The starting design is a 90-residue minibinder that rests two of its helices against a DUF2531 family protein from Stenotrophomonas koreensis.

Target: MGMIGSWLLLAAVAAADTQWQPPPAELRGVWFQQDPEQLQCQRLLQARDPWEHEGSVLIGALWIDDRVLHNWADYGEGDIHQVVRSVQVSPTQWQLEVSVGIDTLPDLEQDSSFPLWLSLADGVLVWHEQTGQRYTRAWQRCSDLPPRPDGN

Starting binder: HDDVASLEAAVDRFFAAVKGSTDKDEILRQLRKLYRELRRRVPDPDFFRRHLEPARRNFKFRVEEASSGNLEEVLRDFRAEMERLLEEHQ

Co-folded model of the target and the binder:
Amino acid sequence: MGMIGSWLLLAAVAAADTQWQPPPAELRGVWFQQDPEQLQCQRLLQARDPWEHEGSVLIGALWIDDRVLHNWADYGEGDIHQVVRSVQVSPTQWQLEVSVGIDTLPDLEQDSSFPLWLSLADGVLVWHEQTGQRYTRAWQRCSDLPPRPDGN
Amino acid sequence: HDDVASLEAAVDRFFAAVKGSTDKDEILRQLRKLYRELRRRVPDPDFFRRHLEPARRNFKFRVEEASSGNLEEVLRDFRAEMERLLEEHQ
């Protein structure tokens, strides 16, 4: 009986420490929606400091790192997704369950969670979700993640 | 006091702020502002999570897909949906 109690205590601590999963490593980077001229990506690549003007060259990006998938808006705001569950269903396809915070990290008890389907082919990331109507976007990889500024 | 009238006023402020706009980024910024306010003020987190937030995501999608010719319809449909949801909340 004591060993069972000890395992239950350890399991509870481990569950609290692992409630979020990192986004898939293959997808990390800065992405922009496909556009024939790719002007937003060019502006980011040409920026001496991408964090000037409060990160204005990042507006419209999909930022994926080891913690969030972030639809980047003014001042680092926007929809910030964290992964609840991740299943890789093929070498290039993932089914995630994500929770989304509006301008902040999500809170599992207060914020929506929904399935998110991601697929990667030839440098194009397809973001698909079904929250009512079908929603599909194609994203083109622009760059690796620029180093984050101190004090953000 | 967070009764239906005060939540409806927040929705009205959103539509006033985006009236006549064709700037999708501005519309989506105002949408996030509205929903931060709704998240704080709606007393039932389950209503926000299960009803208000899905409406936000669907509207966001429709704005992003909208042509210049149908953005007003998208806004009109969203207003009708928000009014229905807030009426049902009471």

The binder's helix 2 presents R29, R32, R36 and R39 to acidic target loops, while its Y35 leans on the target's I102. Helix 3 extends across the target's strands, with R56 and R57 meeting more acidic side chains and F61, E64 and E65 sitting by the target's Y135 and R137. All structures and binding effects here are computed, and would need experiments to confirm them.

## Design 1: F61T and E64M

The binder's F61 packs against the target's Y135, and E64 hydrogen-bonds to that tyrosine and forms a salt bridge with R137. With F61T and E64M, affinity is estimated to be far below the starting design's. No reliable pose emerges. Losing a ring and a charge together could explain this, though their effects can't be separated.

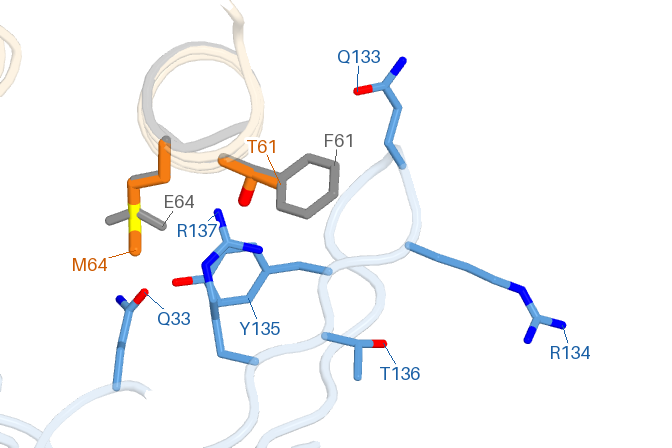
F61T and E64M laid onto the earlier pose near Y135 and R137, with old side chains gray, new ones orange and target residues blue. Only one of the repeated predictions is pictured each time, with dashes for its possible hydrogen bonds; a bond that most other predictions lack is treated as absent in the text.

## Design 2: F61L

This time only the ring against the target's Y135 changes. After F61L, the binder is predicted to hold on much more loosely than the start. Leucine leaves Y135 and only grazes R137, and the binder's R49 loses its backbone hydrogen bond to S112. A flat ring seems to offer something that hydrophobicity alone does not.

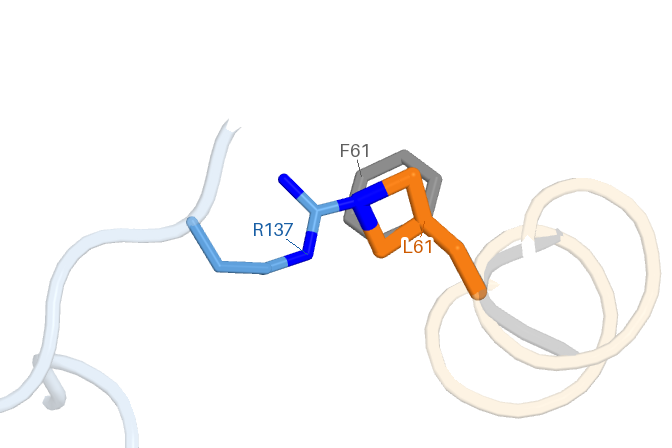
F61L near the target's R137, with the old binder laid onto the new pose.

## Design 3: R62H

The binder's R62 rests on Q133 in a target loop. R62H comes out about level with the start in predicted binding, and is not kept. Histidine finds no lasting partner, and the binder's R57 loses its hydrogen bond to H81. Neither contact appears essential.

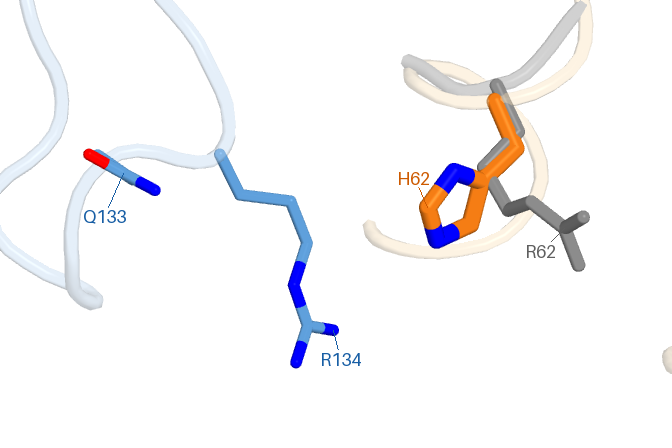
R62H beside the target's Q133 and R134.

## Design 4: R36M

On helix 2, R36 lies against the target's D103 and forms a salt bridge with it. Once R36M is made, the expected grip is far weaker than the start's. The binder can't be placed with confidence. Methionine keeps a long, flexible chain but has no charge, which suggests that the pairing with D103 matters.

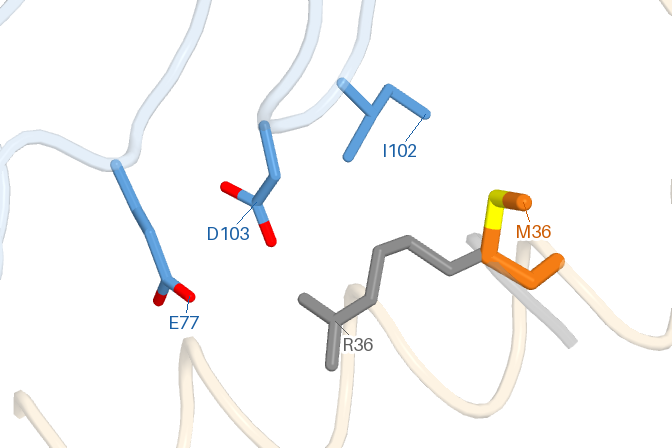
R36M with the target's E77, I102 and D103.

## Design 5: R56W and F61K

The binder's R56 pairs with the target's D79 and packs on I102, while F61 meets Y135. Following R56W and F61K, the modelled complex is much less stable than the starting one. Its arrangement is uncertain. Tryptophan can't form the salt bridge, and lysine brings a positive charge near the target's R137, so either edit could be responsible.

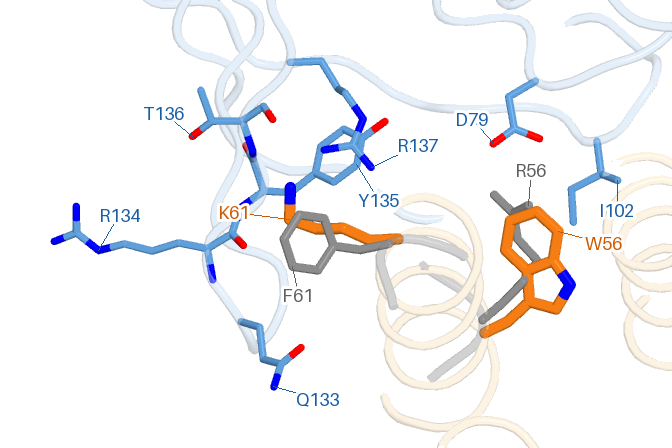
R56W and F61K laid onto the earlier pose, near the target's D79, I102 and Y135.

## Design 6: N58Q and E64Y

The binder's N58 hydrogen-bonds to the backbone of the target's Q133, and E64 engages Y135 and R137. For N58Q with E64Y, predicted binding deteriorates sharply from the start. There is no dependable pose to inspect. Glutamine may be too long for the backbone bond, and tyrosine trades a charge for bulk.

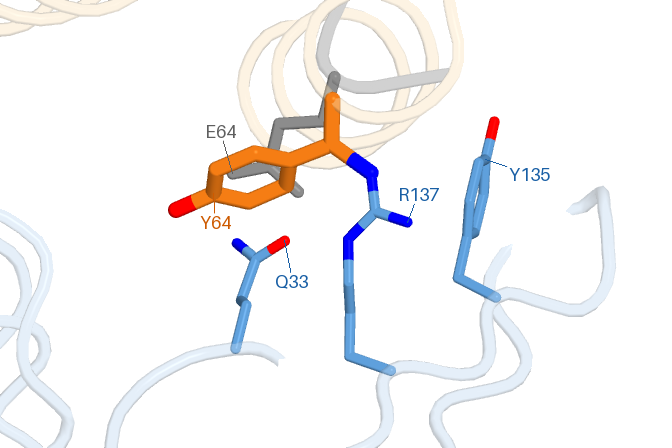
E64Y near the target's Q33, Y135 and R137.

## Design 7: R39Y and P54Y

The binder's R39 hydrogen-bonds to the target's Q110 and pairs with D111, while P54 just brushes S112. With R39Y and P54Y, estimated affinity is far lower than the start's. No clear binding mode appears. Two large rings might crowd this loop, and neither replaces the lost charge.

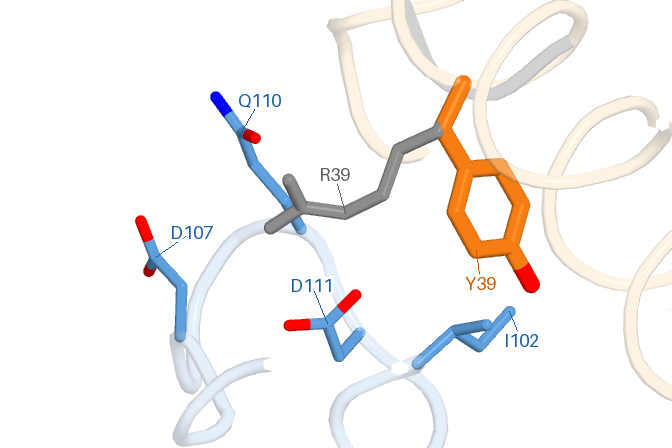
R39Y laid onto the earlier pose by the target's Q110 and D111.

## Design 8: R39K and E53L

R39, the partner of the target's Q110 and D111, changes alongside E53, which rests on S112. After R39K and E53L, the binder is expected to hold on far more loosely than the start. Its placement is unresolved. Lysine preserves the charge, so leucine beside a polar loop is the likelier suspect, although neither edit is tested alone.

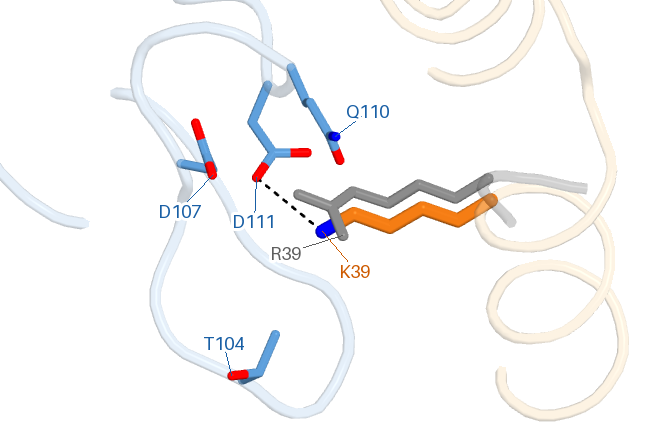
R39K near the target's D107, Q110 and D111.

## Design 9: E64K

This edit reverses the charge of the binder residue that contacts the target's Y135 and R137. Against the start, E64K is predicted to be far worse. Again the pose is unreliable. Lysine would repel the arginine that glutamate attracts, a plausible cause.

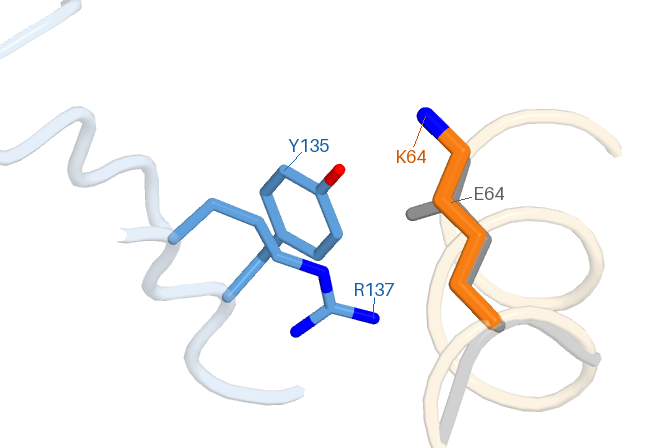
E64K laid onto the earlier pose beside the target's Y135 and R137.

## Design 10: R39K and F61H

The start is still the best design so far, with R39 at the target's Q110 and D111, and F61 on Y135. Once R39K and F61H are made, the binder is predicted to grip more tightly, and both edits carry forward.

K39 keeps the salt bridge to D111 and packs on Q110. H61 still meets Y135, and its smaller, more polar ring may suit the charged surroundings. Neither edit can take sole credit, and the gain comes despite E64 losing its salt bridge to R137.

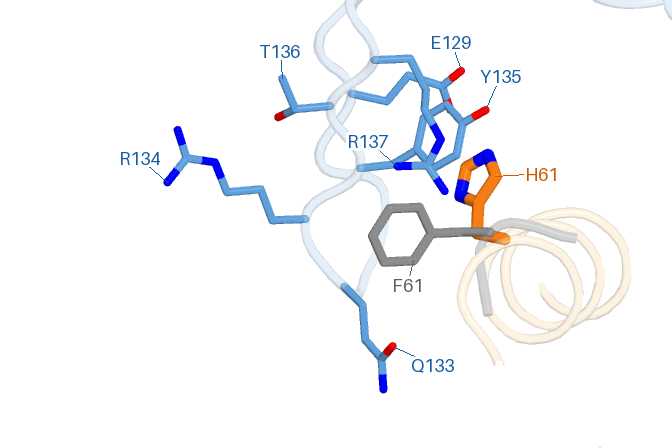
F61H among the target's E129, Y135 and R137.

## Design 11: N58M and E64R

In design 10, the binder's N58 only skims the target's Q133, and E64 retains its hydrogen bond to Y135. Following N58M and E64R, the computed complex is far less stable than the best design so far. No trustworthy pose results. Arginine facing the target's R137 would echo the clash inferred for E64K, though methionine may contribute too.

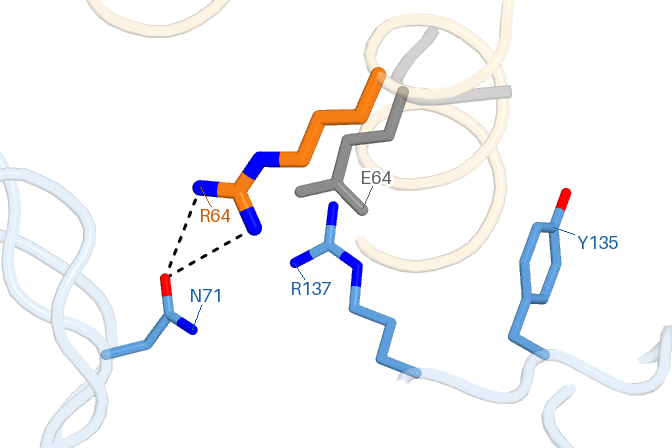
E64R with the target's N71, Y135 and R137.

## Design 12: E53W and H61F

The binder's E53 lies on the target's S112, and H61 on Y135. For E53W with H61F, binding is predicted to fall far below that of design 10.

W53 packs on V100, I102 and F114, F61 keeps Y135, and E64 regains its salt bridge. These contacts look favorable and don't explain the drop. Touching more of the target is no guarantee of a gain.

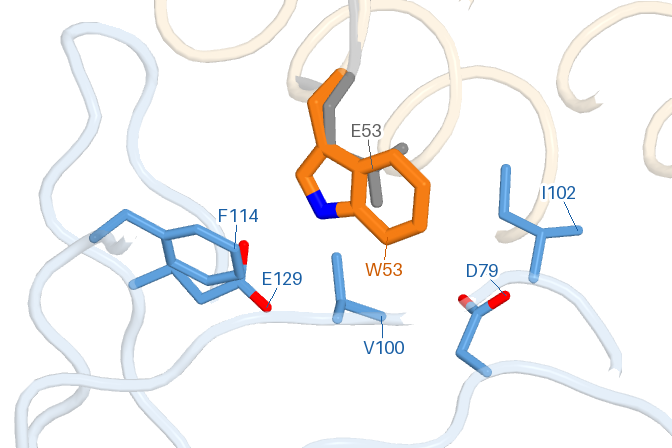
E53W near the target's V100, I102 and F114, with the old binder laid onto the new pose.

## Design 13: R49N

In design 10, the binder's R49 hydrogen-bonds to the backbone of the target's E109 and packs on Q110 and D111. The R49N variant's affinity is estimated to be higher, making it the best design so far.

N49 hydrogen-bonds to the backbone of Q110 and packs on S112. A short amide may fit this loop with less flexibility to give up. Elsewhere, E64 recovers its salt bridge to R137 as E65 loses its own, and E53 leaves S112.

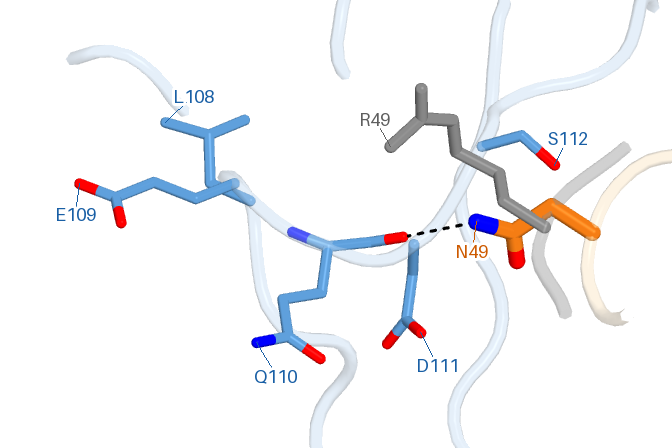
R49N along the target loop from L108 to S112.

## Design 14: N49E and H61W

The binder's N49 contacts the target's Q110 backbone and S112, and H61 rests on Y135. After N49E and H61W, the binder is modelled as holding on more loosely than design 13.

E49 hydrogen-bonds to S112 but brings a negative charge close to D111. W61 spreads over E129, Y135 and R137, while E64 loses its hydrogen bond to Y135. Repulsion, crowding or both could be at work.

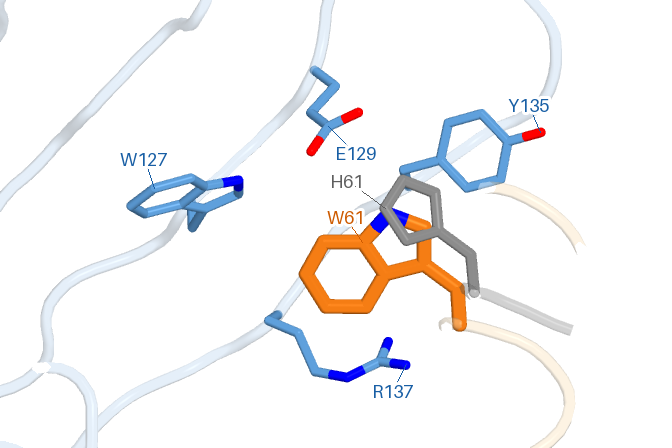
H61W by the target's W127, E129, Y135 and R137.

## Design 15: F48W and E65D

In design 13, the binder's F48 has no consistent target partner, and E65 only grazes Y135, T136 and R137. F48W with E65D is predicted to bind better, and both edits are kept.

W48 reaches the target's I102, and D65 forms a salt bridge with R137. The binder's P45 now packs on Q110 and N49 adds hydrogen bonds to S112, although R32 stops packing on D103. The larger ring and shorter acid may both improve the fit, but their shares are unknown.

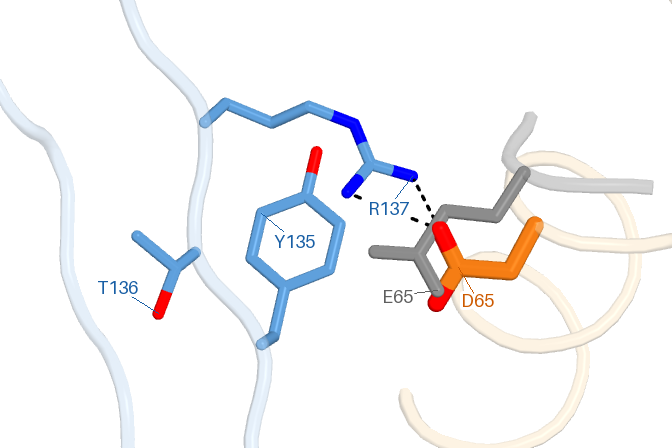
E65D beside the target's Y135, T136 and R137.

## Design 16: D25Q and R56Y

The binder's D25 makes no regular target contact, while R56 pairs with D79 and packs on I102. Once D25Q and R56Y are made, the expected grip is far weaker than design 15's.

Q25 touches the target's I59, and Y56 stays on I102 but offers D79 only a hydrogen bond. The binder's K60 gains a salt bridge to D79, and H61 and E64 add contacts. However, W48 leaves I102, P45 leaves Q110, and N49 loses its bond to the Q110 backbone. Replacing R56 may shift the whole helix, though D25Q could share the blame.

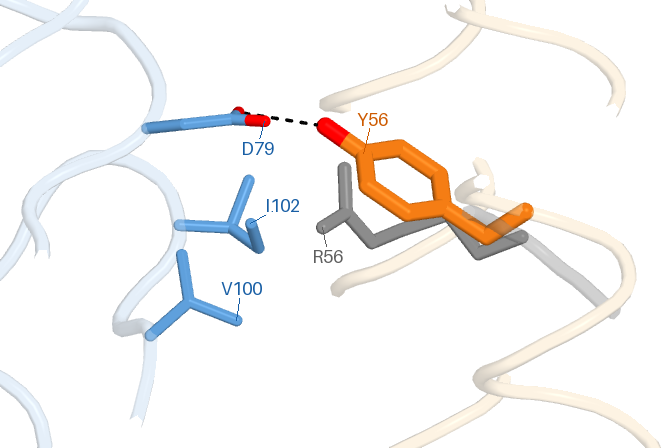
R56Y near the target's D79, V100 and I102.

## What this target wants

Design 15 is the overall best, carrying R39K, F48W, R49N, F61H and E65D. It has a confidently modelled interface and is predicted to bind far better than the start.

Final binder: HDDVASLEAAVDRFFAAVKGSTDKDEILRQLRKLYRELKRRVPDPDFWNRHLEPARRNFKHRVEDASSGNLEEVLRDFRAEMERLLEEHQ

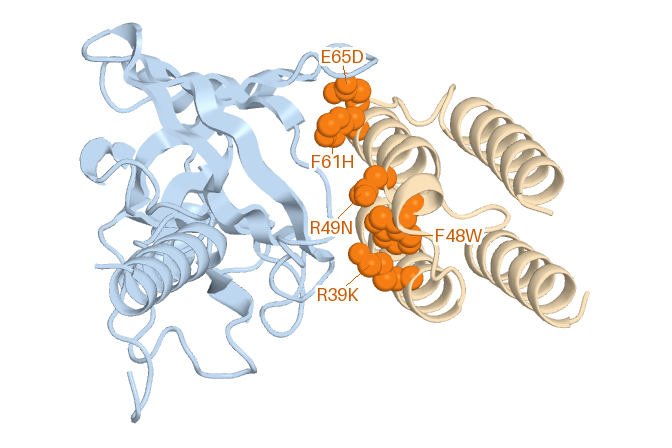
The final complex, with the target pale blue, the binder pale orange and side chains that differ from the start as orange spheres.

The predictions favor positive binder residues across the target's acidic surface: R29 at D74, R32 and R36 at D103, K39 at D111, R56 at D79, and R57 at D79 and E129. Of these charges, only R36's is removed in isolation, at a large predicted cost. The target's I102 provides a hydrophobic anchor for the binder's Y35 and W48, and the loop from Q110 to S112 suits a short, neutral hydrogen-bonding residue such as N49.

Near the target's Y135 and R137, the predictions favor a modest ring at binder position 61, with histidine in the best design, and acids at 64 and 65. Every design that replaces E64 fares far worse. R62 appears more tolerant.

The clearest things to avoid are losing the charge at 36, leucine at 61 and a positive charge at 64. Paired edits also argue, less firmly, against an acid at 49, large hydrophobic residues at 53 and aromatic rings at 56.